The nanobody covers a largely helical patch on a STAS/SEC14 domain-containing protein from Planococcaceae. Nonpolar side chains line much of this surface, interspersed with threonines, lysines and glutamates.

Target sequence: MLSFFTSKDEQTFAIEVEGKVTKDDLKKFDNVVFEKFRNDQKFNVYAVIGDIDTPTAGAMFEELAIDAKRWSQYNKLAVVSEKDWLDKVSGALDKLPGVQAKHFPMDQMEAAWDWIKER

Starting nanobody: EVQLVESGGGLVQPGGSLRLSCAASGFPLVFAGYIHWVRRAPGKGEELVARINVLEDSTYYADSVKGRFTISADISKNTAYLQMNSLRVEDTAVYYCARADGYGGDYDNIDDFDHWGQGTLVTVSS

Numbering runs sequentially along each chain rather than following an antibody scheme. At the start, the binder's Phe31 in CDR1 lies against target residues including Phe61, Val89 and Leu93, while Leu55 in CDR2 meets the target's Trp85. From CDR3, Arg99 pairs with target Glu62, and Tyr103 reaches the stretch from Val21 to Lys23.

Each variant is compared with the baseline, the best design so far. All structures and binding outcomes here are computer predictions rather than measurements.

## Arg99Lys

Arg99Lys, in CDR3, underperforms in silico. The arginine forms a salt bridge with target Glu62, whereas the lysine variant has no reliably predicted pose. Both are positive, so arginine's longer reach or broad guanidinium group may matter as well as its charge.

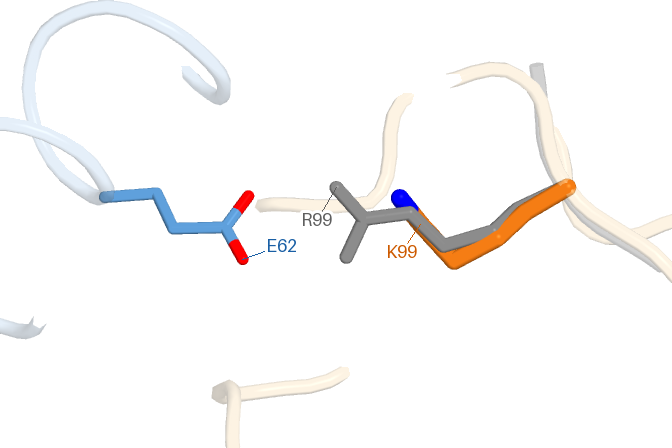
Arg99Lys overlaid on the baseline pose beside target Glu62, with the old side chain gray, the new one orange and the target blue. Only one of the repeated predictions is pictured each time, with dashes for its possible hydrogen bonds; the discussion ignores those that don't recur across predictions.

## Pro28Asp

The CDR1 substitution Pro28Asp comes out ahead in the prediction and joins the baseline. Proline makes no consistent target contact, and aspartate only grazes target Ala92. So faint a contact explains little, though removing proline's ring might let the loop settle more comfortably.

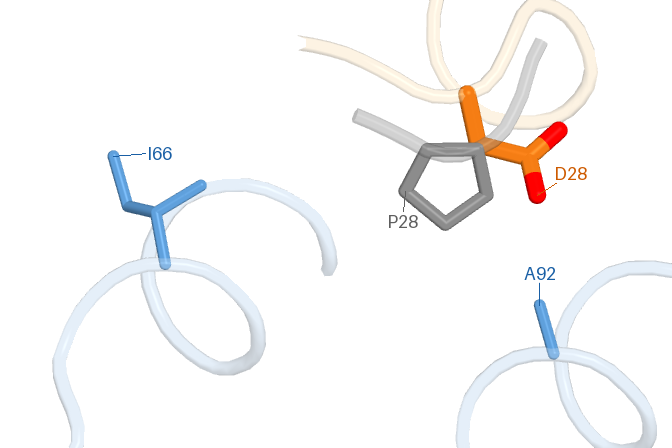
Pro28Asp, shown with target Ile66 and Ala92.

## Asn53Lys

In CDR2, Asn53Lys brings a large predicted loss. Asparagine rests against target Thr54 and hydrogen-bonds to it, but with lysine the binder cannot be placed with confidence. A long, charged chain is probably a poor replacement for a compact amide at such close range.

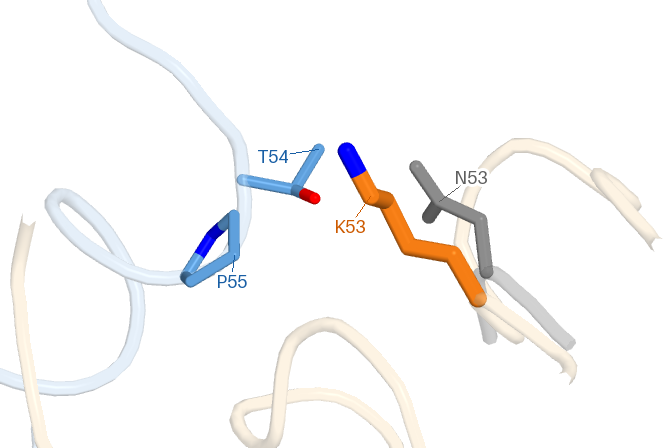
Asn53Lys overlaid on the baseline pose, with target Thr54 and Pro55.

## Phe31Tyr

Phe31Tyr, in CDR1, is predicted to impair binding severely. Phenylalanine nestles among the target's Phe61, Glu62, Ala65, Val89, Ala92 and Leu93, and tyrosine yields no dependable pose. This mostly nonpolar site may offer the added hydroxyl neither room nor a hydrogen-bond partner.

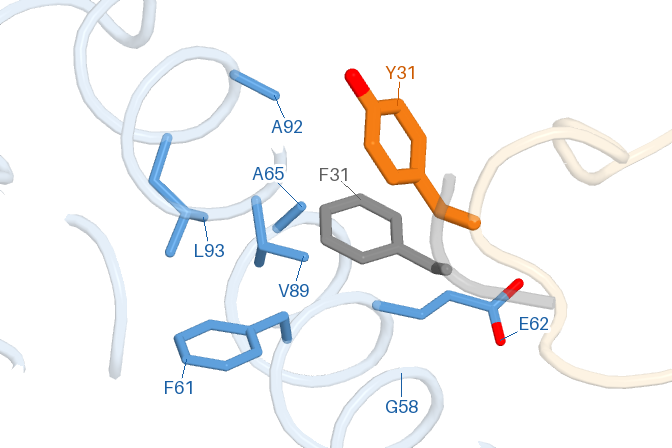
Phe31Tyr among target residues including Phe61, Val89 and Leu93.

## Tyr103Phe

Tyr103Phe, in CDR3, outperforms the baseline in silico and is carried forward with Asp28. Both rings contact the same target residues: Val21, Thr22, Lys23, Leu26, Ala59 and Glu63. The contacts therefore leave the gain unexplained, although a ring without a hydroxyl may be easier to bury here.

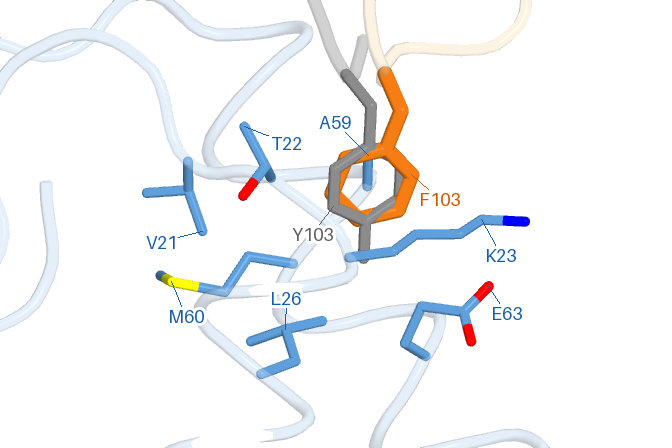
Tyr103Phe with target residues including Val21, Lys23, Leu26 and Ala59.

## Arg99Gln

With Arg99Gln in CDR3, the design comes out far behind in the prediction. Neutral glutamine cannot reproduce the salt bridge to target Glu62, and no convincing complex emerges. Together with the lysine result, this suggests that both charge and shape count.

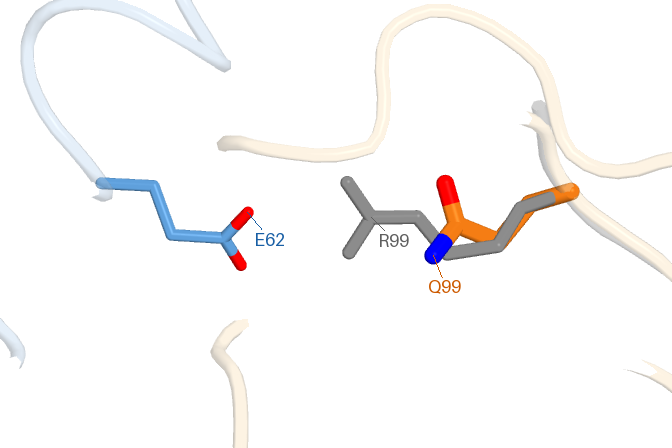
Arg99Gln overlaid on the baseline pose beside target Glu62.

## Leu55Tyr

The CDR2 variant Leu55Tyr underperforms by a wide margin in silico. Tyrosine retains leucine's contacts with target Thr54, Trp85 and Val89, loses Lys88, and adds a hydrogen bond to the backbone of Gly58. Meanwhile, binder Phe31 loses its packing against target Gly58, as does binder Asn53 against Thr54. The larger ring seems to gain its bond at its neighbors' expense.

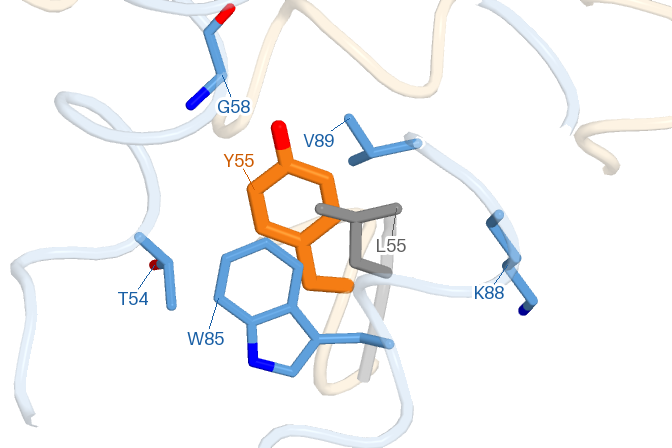
Leu55Tyr with target Thr54, Gly58, Trp85, Lys88 and Val89.

## Phe103Leu

Phe103Leu, in CDR3, gives a predicted loss. Leucine reaches nearly the same target residues, exchanging Glu63 for Met60. Over in CDR1, however, Val30 parts from target Val89, and Phe31 from target Gly58 and Ala65. A flat ring at position 103 may help seat the whole binder.

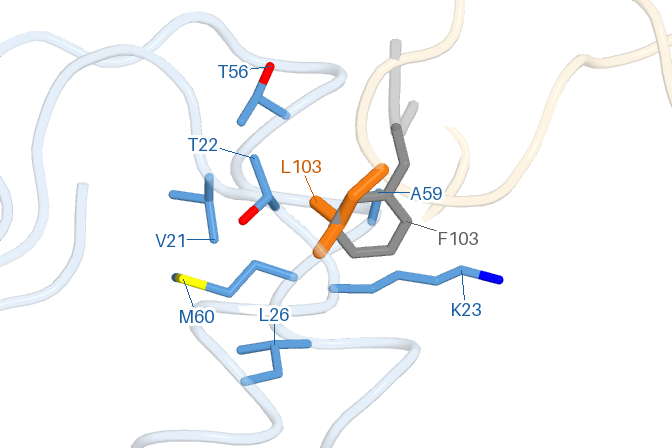
Phe103Leu with target residues including Val21, Leu26, Ala59 and Met60.

## Gly102Tyr

A large predicted loss follows Gly102Tyr in CDR3. Glycine only brushes the target's Pro55, Thr56 and Ala59. Tyrosine presses against all three plus Lys20, and hydrogen-bonds to Lys20 and Thr56. Yet binder Phe31 loses target Val89, suggesting that the added bulk shifts packing elsewhere.

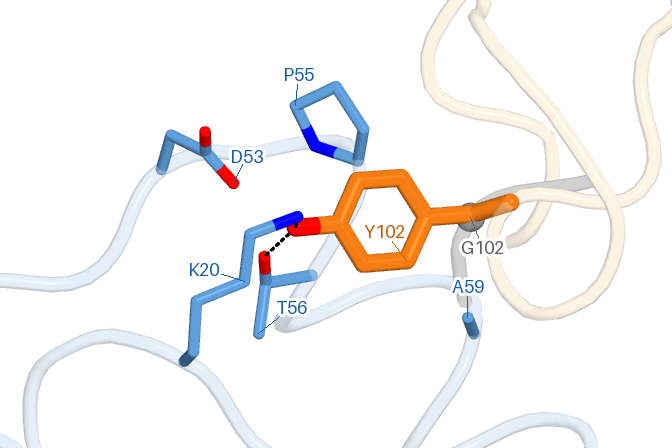
Gly102Tyr with target Lys20, Asp53, Pro55, Thr56 and Ala59.

## Phe31Ser

Phe31Ser, in CDR1, falls far behind in the prediction. The phenyl ring spans the target's helical segments around Phe61 and Val89, while serine leaves the binder's placement uncertain. A small polar side chain presumably leaves that hydrophobic space unfilled.

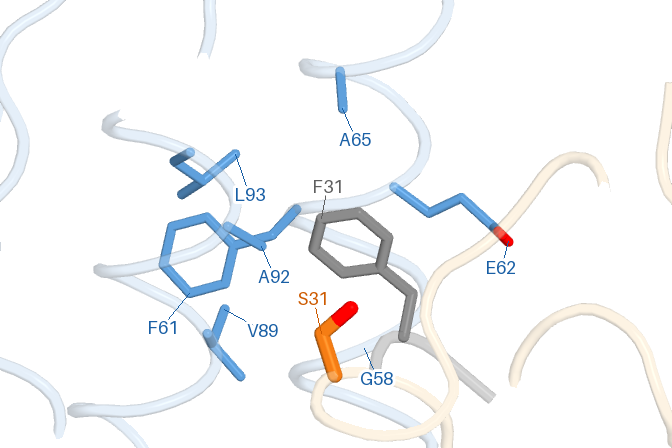
Phe31Ser overlaid on the baseline pose, with target residues including Phe61, Val89 and Leu93.

## Leu55Gln

In CDR2, Leu55Gln is predicted to impair binding sharply. Leucine fits against target Thr54, Trp85, Lys88 and Val89, but glutamine produces no trustworthy pose. The two are similar in size, which points to the polar amide as a likely mismatch beside tryptophan and valine.

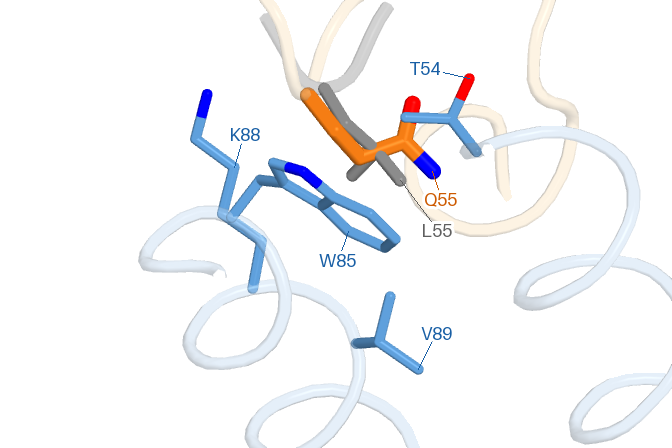
Leu55Gln overlaid on the baseline pose, with target Thr54, Trp85, Lys88 and Val89.

## Gly102Thr

Gly102Thr, in CDR3, underperforms in silico. Glycine's light touches give way to packing against target Ala59, and the binder's framework Ile75 picks up target Lys88. As with tyrosine, though, binder Phe31 loses target Val89. Even a modest side chain here appears to disturb the fit.

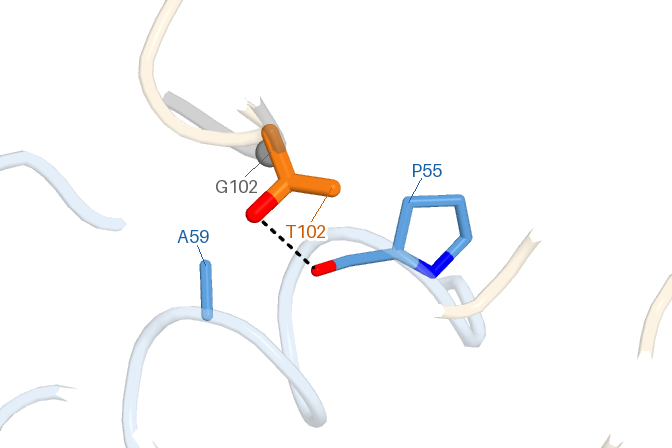
Gly102Thr beside target Pro55 and Ala59.

## Val30Tyr

The CDR1 substitution Val30Tyr produces a steep predicted loss. Valine lies against target Lys88 and Val89, and the tyrosine variant has no well-defined bound arrangement. Crowding is plausible, but one substitution cannot separate size from polarity.

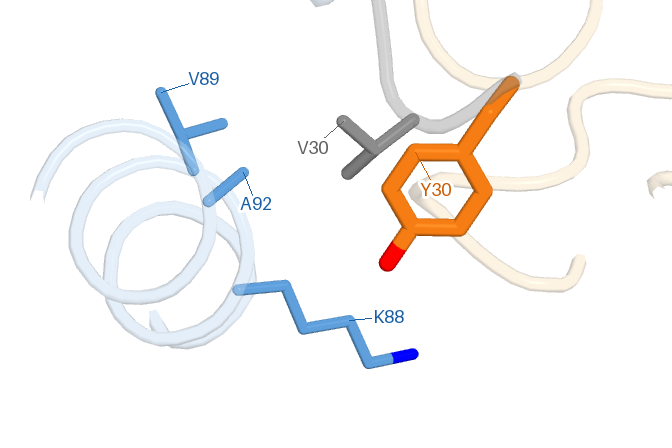
Val30Tyr with target Lys88, Val89 and Ala92.

## Asn53Met

Asn53Met, in CDR2, comes out behind in the prediction. Methionine touches target Thr54 and Pro55 but gives up asparagine's hydrogen bond. Binder Glu56 gains its own bond to Thr54, while binder Phe31 loses target Gly58. The new contacts apparently do not make up for the small, well-placed amide.

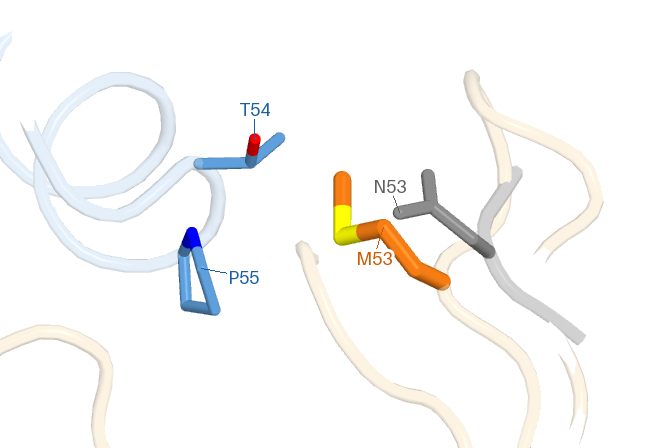
Asn53Met beside target Thr54 and Pro55.

## Asp112Tyr

Asp112Tyr, in CDR3, is predicted to improve binding and joins Asp28 and Phe103 in the baseline. Neither side chain makes lasting contact with the target, but the backbone of binder Gly102 gains a hydrogen bond to target Thr56. The benefit is probably indirect, perhaps through the shape of the loop.

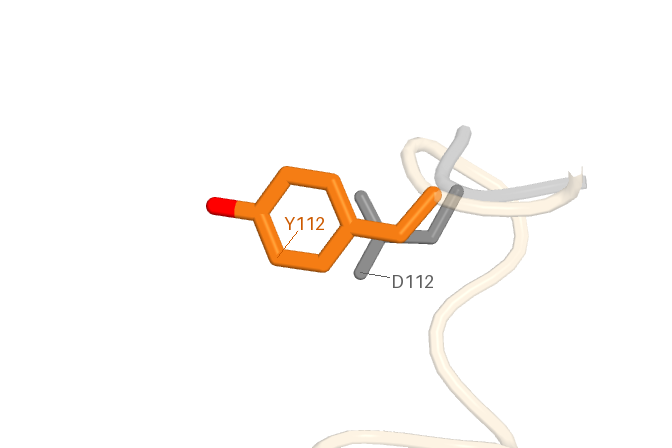
Asp112Tyr, with no target residue close enough to be drawn.

## Phe31Leu

In CDR1, Phe31Leu results in a predicted loss. Leucine keeps target Gly58, Phe61, Glu62 and Val89 but misses Ala65, Ala92 and Leu93. Target Lys88 gains a backbone hydrogen bond from binder Val54 and a salt bridge with binder Asp57, while the binder's Asn53 and Phe103 lose packing against Thr54 and Glu63, respectively. Leucine seems suitably nonpolar but too small.

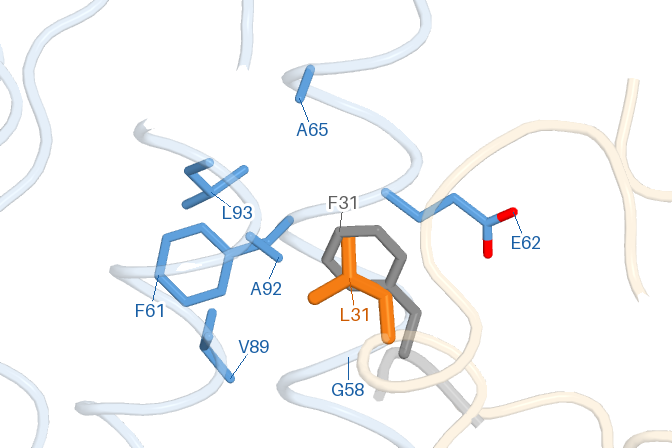
Phe31Leu with target residues including Phe61, Ala65, Ala92 and Leu93.

## What the target favors

The best design combines Pro28Asp, Tyr103Phe and Asp112Tyr. It far outperforms the starting nanobody in silico, and its interface is predicted with confidence.

Final nanobody: EVQLVESGGGLVQPGGSLRLSCAASGFDLVFAGYIHWVRRAPGKGEELVARINVLEDSTYYADSVKGRFTISADISKNTAYLQMNSLRVEDTAVYYCARADGFGGDYDNIDYFDHWGQGTLVTVSS

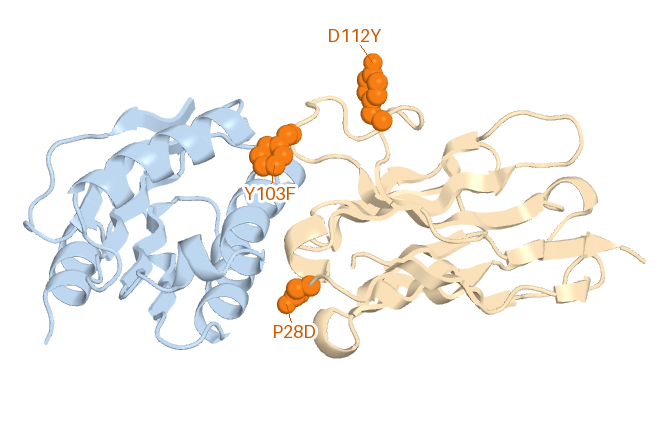
The final complex, with the target pale blue, the binder pale orange, and the side chains from Pro28Asp, Tyr103Phe and Asp112Tyr as orange spheres.

The predictions favor two phenylalanines on the binder: Phe31 among the target's Phe61, Val89 and Leu93, and Phe103 against its Val21, Leu26 and Ala59. Tyrosine and leucine fall short at both positions. Compact nonpolar side chains complete the packing, with binder Leu55 beside target Trp85 and binder Val30 beside target Lys88 and Val89.

The preferred polar contacts are specific: arginine at binder position 99 for target Glu62, and asparagine at 53 for target Thr54. Position 102 fares best as glycine, whose backbone can bond to target Thr56. Away from the main contacts, the predictions prefer aspartate at 28 and tyrosine at 112, possibly for their effects on the loops.

They disfavor polar groups at binder positions 31 and 55, smaller side chains at 31 and 103, and extra bulk at 30, 53, 55 and 102, even where that bulk makes new contacts.